# Interface substitutions in a minibinder against a DUF192 domain-containing protein

The target was a DUF192 domain-containing protein from an unclassified member of candidate division NC10.

Target sequence: MMMGRSGIWLVPLMLVALAAPAPPVGGVEVNPPLPTAPMVIAGRVSLTVELARTPEQQIRGLSGRPGLKSGNGMLFVYDRPQPVSIWMKDMRFPLDIVWIRDGRIVKLEKNAPPLTPAGPERIYTATADLVLEVPAGFTGRKRIRVGDMVRASLP

Starting minibinder, 63 residues: MIVEFMGKKIDIDDPDYTVKDKRVLKAEDESPVLGLKLESKKGKLAVVFINLDTLEPISLIIF

Predicted complex (target, then binder):
């Protein structure tokens, strides 16, 4: 870790492995394809989400991925409501981040950008039992709002 | 310093840990947040985030 408050340029720790993957390509560990499940928001918006359940999967998230197909996302699954902190380190595209608690959206962060050398690294936190990450703009185009119901068929 | 979060505890000053990564982030209210990646001599990893204004943990993950 580089020392100095303004000069800390270390790779973030929210990168994860389900299995012991090969060494990181380009210094970023990338989740392999994860098991998926269907998800419906507001009774009308259908998507397919990869399930990040283990600490390793959750730390890696979507870091290093080139993008997501339309209608796809990643769902971070927790066994009970807890503060969940999300950051954008090693992301290659911007995200909409959706915190869900007890089947309802409680926080929505739109257009969270990938980190740039010029800007501060941001961390976004809310209490949730599920967090959904989708490509930026999805929630606006689908008119998804705080308070919307969420159903996911989790195995 | 003992960090406790969601029923888990870690002493981030324990000499068994080596700091593998250290960074400062900004929370939404502009508070500085310390992020640490720690590795024990047995190879266990821990990730911790601490709000530096309040000294409260906002995340602790033990592998």
């Amino acid at each position: 870790m580089m020392m100095g408050r303004s000069g800390i340029w270390l790779v973030p720790l929210m990168l994860v492995a389900l299995a012991a993957p090969a060494p990181p390509v380009g210094g970023v560990e990338v989740n392999p394809p994860l098991p998926t499940a269907p998800m419906v928001i507001a009774g009308r918006v259908s998507l397919t989400v990869e399930l990040a359940r283990t600490p390793e999967q959750q730390i890696r998230g979507l870091s290093g991925r080139p993008g997501l197909k339309s209608g796809n996302g990643m769902l971070f699954v927790y066994d009970r409501p807890q503060p969940v902190s999300i950051w954008m380190k090693d992301m290659r595209f911007p995200l909409d981040i959706v915190w869900i608690r007890d089947g309802r959206i409680v926080k929505l962060e739109k257009n969270a950008p990938p980190l740039t050398p010029a800007g501060p690294e941001r961390i976004y936190t809310a209490t949730a039992d599920l967090v959904l990450e989708v490509p930026a703009g999805f929630t606006g185009r689908k008119r998804i709002r705080v308070g919307d119901m969420v159903r996911a068929s989790l195995p | 310093m003992i960090v406790e979060f969601m029923g888990k505890k870690i002493d981030i000053d324990d000499p068994d840990y080596t700091v593998k990564d250290k960074r400062v982030l900004k929370a939404e209210d502009e508070s500085p947040v310390l992020g640490l990646k720690l590795e024990s001599k047995k190879g266990k990893l821990a990730v911790v985030f601490i709000n530096l204004d309040t000294l409260e943990p906002i995340s602790l993950i033990i592998f």

The target site combined a helix bearing P55, E56 and I59, a hydrophobic patch around W87 and I123, and charged residues including K89, K107 and R122. The starting binder met this surface mainly through its strands. All structures and binding outcomes described here were computational predictions, not measurements. Each mutant was built on and compared with the baseline, the best design up to that point.

## 1. K22M

With K22M included, the binder was predicted to track the baseline closely. Although the pose shifted, neither lysine nor methionine at this third-strand position made a lasting contact with the target. The starting design remained the baseline.

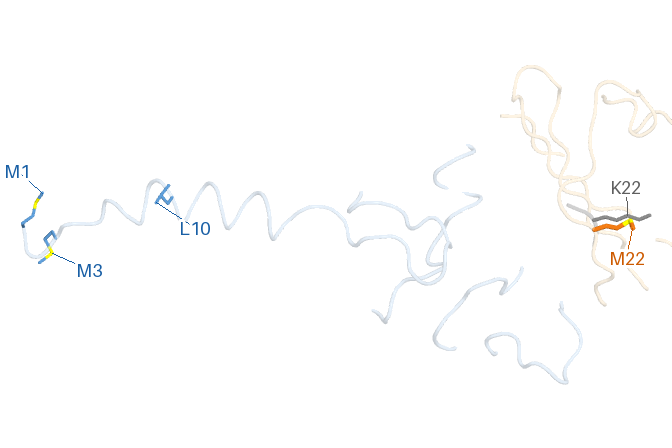
K22M with target M1, M3 and L10, showing the old side chain in gray, the new one in orange and target residues in blue. Here and below, any dashes link polar atoms that lie close in one sampled model; the text follows the consensus of the predictions, so the two can differ.

## 2. E28D+E39K

For the E28D+E39K mutant, binding was expected to be stronger than the baseline's. In a binder loop, E28 had formed a salt bridge with target K107 and contacted Y124 and T125. The shorter D28 gave up the latter contacts and bridged both K107 and R122. On the fourth strand, where E39 had no steady partner, K39 paired with target E29. The pose shifted, and binder D21 gained a salt bridge to target K89. Better charge pairing plausibly helped, though the two substitutions' contributions could not be separated. Both were carried forward.

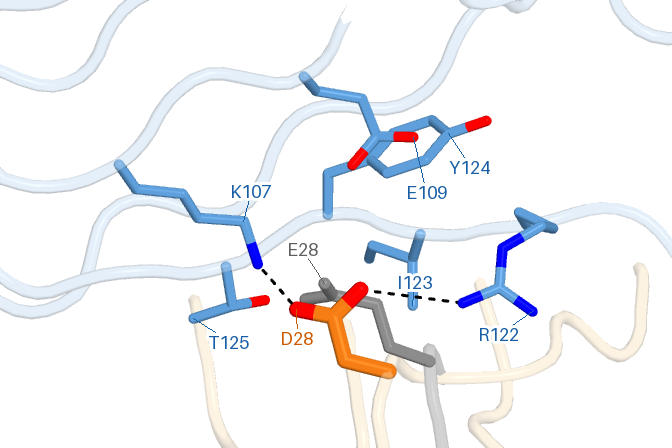
E28D with target K107, E109, R122, Y124 and T125.

## 3. F5I+D21I

When introduced into this binder, F5I+D21I severely impaired predicted binding. On the first strand, I5 only grazed target P83, against which F5 had rested. On the third, I21 lost the aspartate's salt bridge to target K89 and scarcely reached W87. The pose moved, also parting binder K39 from target E29. Either substitution could have been responsible, and neither was kept.

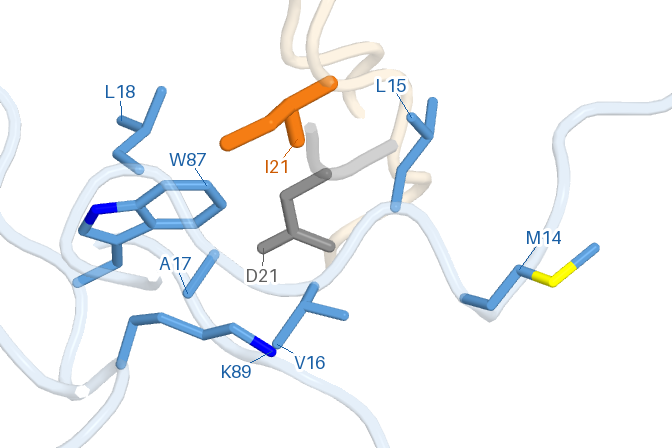
D21I with target W87, K89 and the M14 to L18 segment.

## 4. I61N

In modelled binding, the I61N mutant fell far below the baseline. I61, on the sixth strand, had lain against target P55 and I59, whereas N61 met target V11 in an altered pose. The salt bridges from binder D21 and K39 also disappeared, so the penalty may have reflected the wider rearrangement more than the asparagine's local chemistry. The baseline stood.

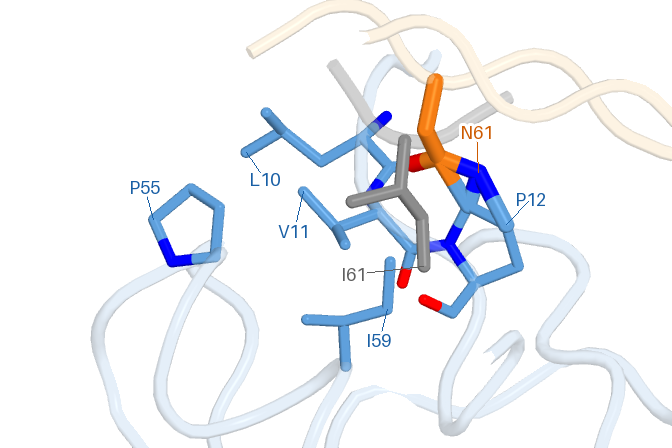
I61N with target V11, P55 and I59.

## 5. M6Y+K26D

Given M6Y+K26D, the binder was predicted to bind much worse. Loop residue M6 had contacted target Q82, and K26 had made backbone hydrogen bonds with the target strand at E121 and I123. An aspartate near target E121 might have been repelled, or the tyrosine might have been too bulky, but no reliable pose emerged to show either. The pair was dropped.

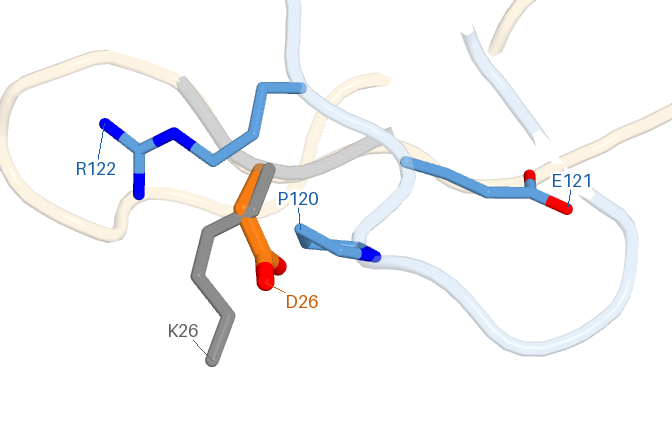
K26D with target P120, E121 and R122.

## 6. V19F

The complex bearing V19F was computed to be tighter than the baseline complex. V19, on the third strand, had no persistent target contact, while the larger phenylalanine reached target V25 and G26, probably burying more nonpolar surface. Binder K37 also gained contact with target K89 and a salt bridge to D90, although binder R23 left target W87. V19F joined the baseline.

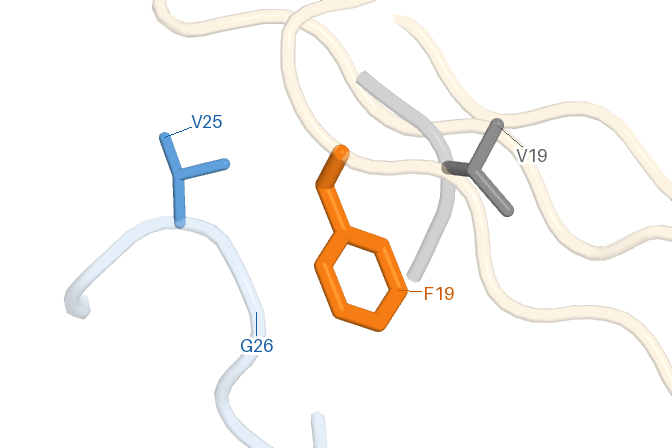
V19F with target V25 and G26, the old binder superimposed on the new pose.

## 7. L25T

With L25T included, the binder was expected to fall well short of the baseline, and it could not be placed with confidence. L25, on the third strand, had nestled among target W87, L115, E121, R122 and I123. The smaller, more polar threonine presumably could not fill this largely nonpolar space. Leucine was retained.

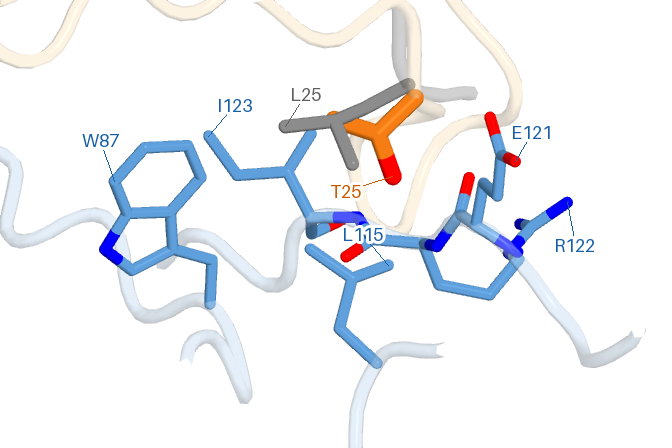
L25T overlaid on the earlier pose, with target W87, L115, E121, R122 and I123.

## 8. F49L

For the F49L mutant, predicted binding was far weaker than the baseline's, with no dependable pose. F49, on the fifth strand, had covered target S85, W87 and I123. Because leucine is also hydrophobic, the result suggested that this patch needed the size or flat shape of the ring. Phenylalanine stayed.

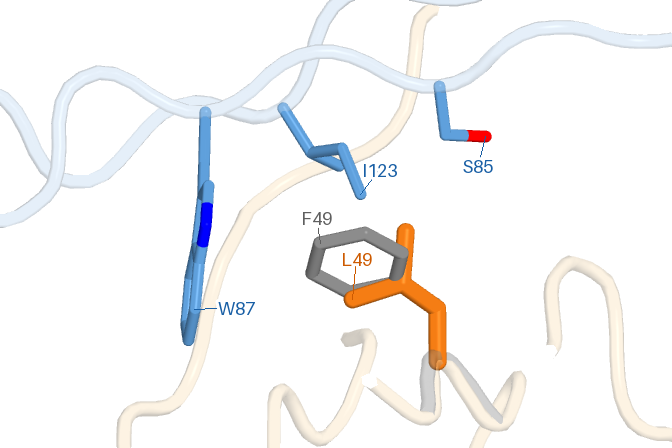
F49L overlaid on the earlier pose, with target S85, W87 and I123.

## 9. V24T+F49V

Introducing V24T+F49V sharply reduced computed binding and left the pose uncertain. V24, on the third strand, had only brushed target E121, whereas F49V removed the ring lying against target W87 and I123. In light of mutant 8, F49V was the likelier cause, although it was not tested alone. Neither was kept.

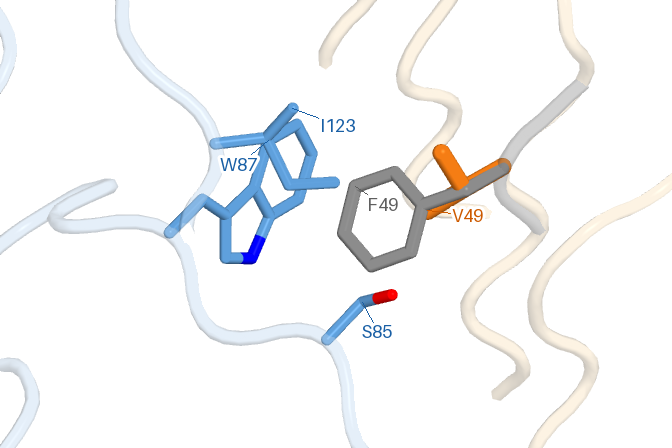
F49V overlaid on the earlier pose, with target S85, W87 and I123.

## 10. I61M+F63Y

The I61M+F63Y mutant's predicted binding paralleled the baseline's. At the target helix, M61 kept the isoleucine's contact with I59 but not with P55. Y63, at the binder's C-terminus, rested on target E56 as F63 had and added a hydrogen bond to it. Binder R23 also bonded to the backbone of target T116. Gains and losses may have cancelled, and the baseline was unchanged.

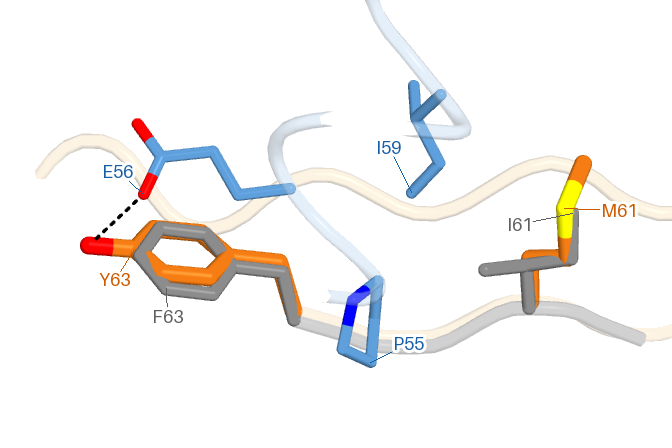
I61M+F63Y with target P55, E56 and I59.

## 11. I61N

Given I61N, now alongside F19, the binder was predicted to bind about as well as the baseline. The pose shifted, but N61 stayed against target P55 and I59, as isoleucine had. The contrast with mutant 4 suggested that V19F had made this position more tolerant. The mutant was not adopted.

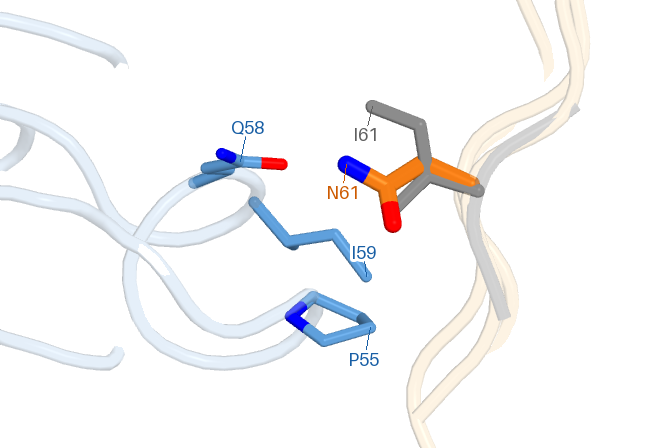
I61N with target P55, Q58 and I59.

## 12. I61N+I62T

The complex bearing I61N+I62T was modelled as tighter than the baseline complex. N61 preserved the contacts with target P55 and I59. Its neighbour T62 skimmed both residues, where I62 had skimmed only P55, and binder F63 settled against I59. Since I61N alone had been neutral on this baseline, the gain pointed to I62T, at least in the presence of N61, perhaps through a different seating of the sixth strand on the helix. Both were carried forward.

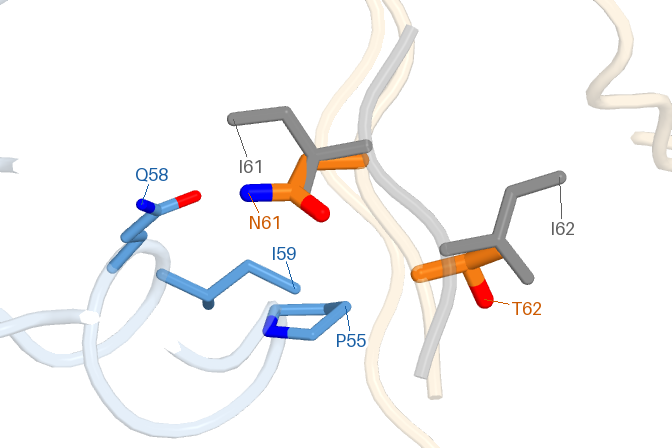
I61N+I62T with target P55, Q58 and I59.

## 13. K8E+S59R

With K8E+S59R included, the binder was predicted to underperform the baseline. On the second strand, E8 lost the lysine's faint contact with target P55. On the sixth, R59 lay against target S85, which serine had hardly reached, and hydrogen-bonded to its backbone. Binder N61, however, lost target P55, so reduced helix contact may have outweighed the new bond. The pair was discarded.

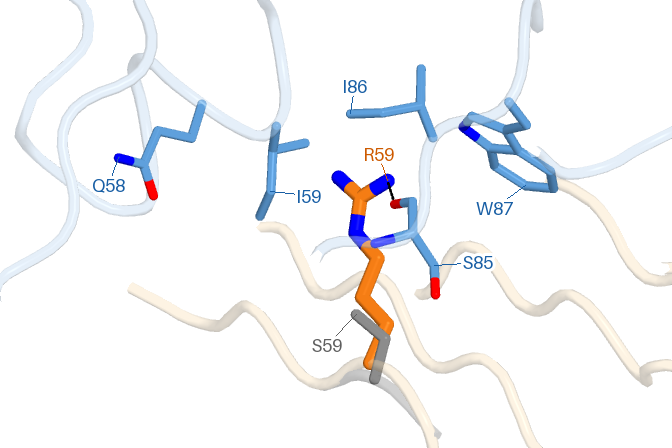
S59R with target Q58, I59, S85, I86 and W87.

## 14. A27N+D53E

For the A27N+D53E mutant, binding was expected to be weaker than the baseline's. A27, on the third strand, had lightly touched target R122 and I123, while N27 made a backbone hydrogen bond to R122 and fuller contact with I123. Loop position 53 had no steady target contact either way. Elsewhere, binder F5 and N61 gained contacts, and K39 and F63 lost some packing. These mixed changes did not explain the decline. Neither substitution was kept.

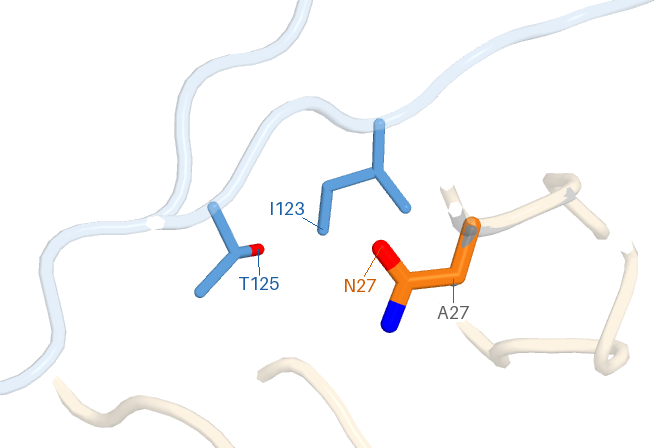
A27N with target I123 and T125.

## 15. D21R+D28S

When introduced together, D21R+D28S greatly impaired predicted binding, and no trustworthy pose was obtained. D21 had paired with target K89, and D28 with target K107 and R122. Removing both carboxylates, and placing a positive charge near K89, probably undid this complementarity. Both aspartates were retained.

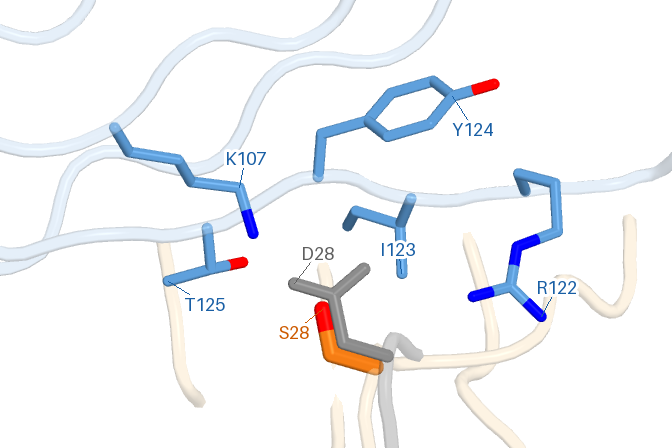
D28S overlaid on the earlier pose, with target K107, R122 and Y124.

## 16. K39Y+F49I

The K39Y+F49I mutant's computed binding lay far below the baseline's, and its placement was unresolved. Tyrosine could not reproduce the salt bridge from K39 to target E29, and isoleucine lacked the ring that had covered target W87 and I123. Either loss could have contributed, and the pair was rejected.

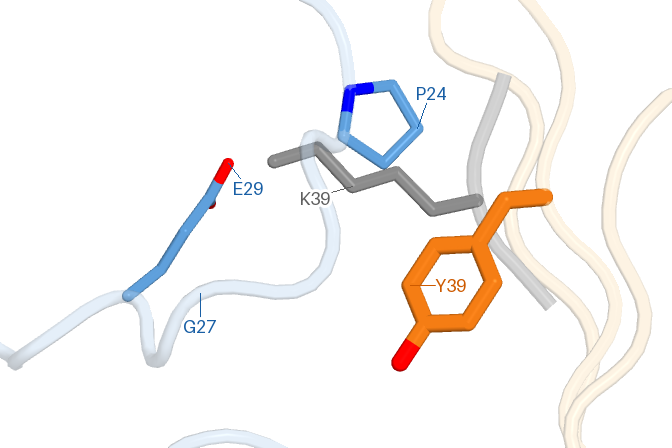
K39Y with target P24, G27 and E29.

## 17. A27S+F49K

Given A27S+F49K, the binder was expected to bind far worse, with no well-defined pose. Serine added a hydroxyl near target R122 and I123, while lysine brought a charge to the hydrophobic patch at target W87 and I123. The latter seemed more damaging, though the pair did not isolate it. The baseline stood.

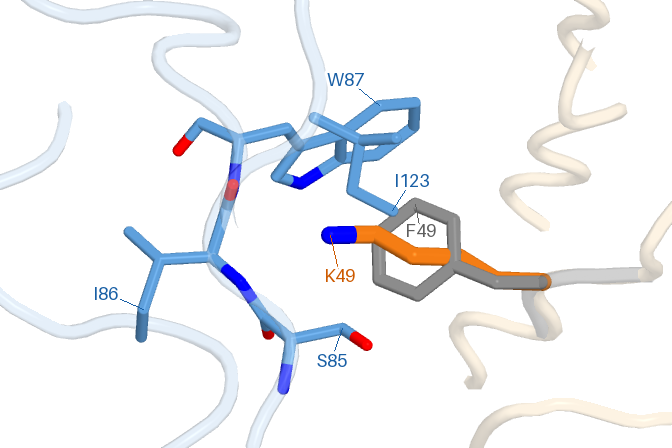
F49K overlaid on the earlier pose, with target S85, I86, W87 and I123.

## 18. K8M+A27V

The complex bearing K8M+A27V was predicted to be much looser than the baseline complex and could not be modelled reliably. K8 had only marginal contact with target P55, and A27 with target R122 and I123, which offered little explanation. A branched valine might have crowded the adjacent strand pairing, but an effect of K8M could not be excluded. Neither was adopted.

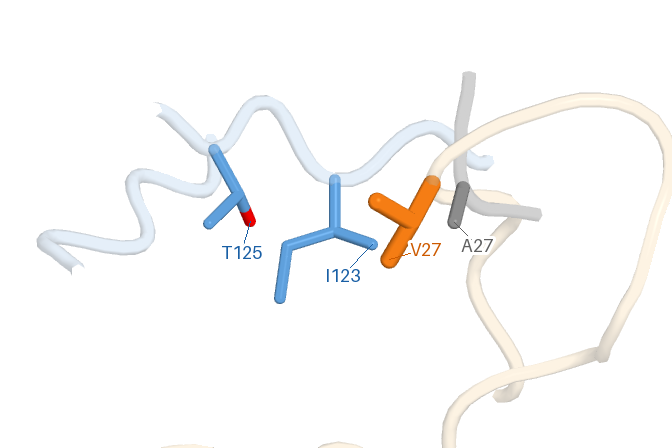
A27V overlaid on the earlier pose, with target I123 and T125.

## 19. L25F+F49K

With L25F+F49K included, the binder was predicted to trail the baseline by a wide margin, again without a credible pose. L25 and F49 had both rested on target W87 and I123. Enlarging one while charging the other probably disrupted this shared core, though their separate effects were unknown. The pair was dropped.

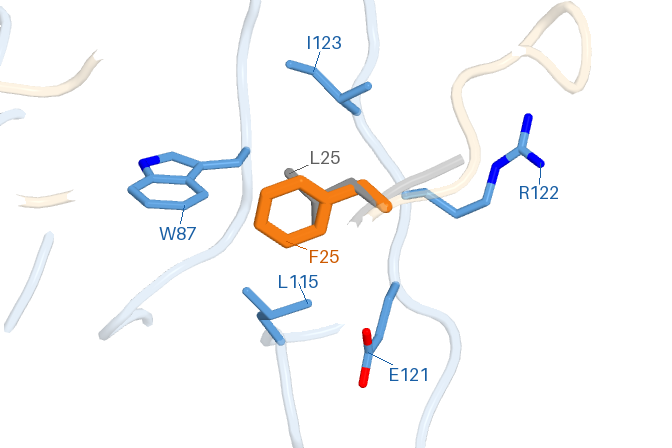
L25F overlaid on the earlier pose, with target W87, L115, E121, R122 and I123.

## Final design and target preferences

The best design overall was mutant 12, carrying V19F+E28D+E39K+I61N+I62T. It was predicted to bind far better than the starting design, through a confidently modelled interface.

Final sequence: MIVEFMGKKIDIDDPDYTFKDKRVLKADDESPVLGLKLKSKKGKLAVVFINLDTLEPISLNTF

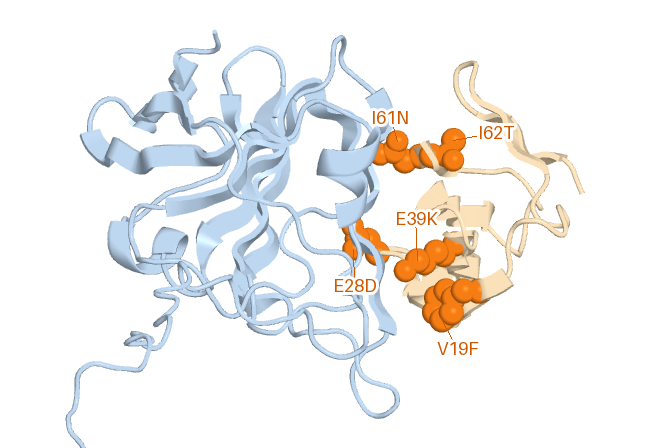
The final complex, with the target in pale blue, the binder in pale orange and side chains differing from the start as orange spheres.

The predictions favored a hydrophobic core of binder L25 and F49 over target W87 and I123, flanked by binder V33 and V47 and by backbone pairing from binder position 26 to target E121 and I123. Around it they favored complementary charges: binder D21 facing target K89, D28 facing target K107 and R122, and K39 facing target E29, with binder K37 bridging target E29 and D90. None of these charges was tested alone. Phenylalanine was preferred to valine at binder position 19, although its contacts with target V25 and G26 were not among those of the final interface.

The binder strand facing the target helix accepted more variety once F19 was present, and did best with polar N61 and T62 beside aromatic F63. The predictions argued against shrinking binder L25 to threonine, replacing F49 with an aliphatic or charged residue, or removing D21 and D28 together. More tentatively, since the evidence came only from double mutants, they also disfavored an acid at binder position 26 and side chains larger than alanine at position 27.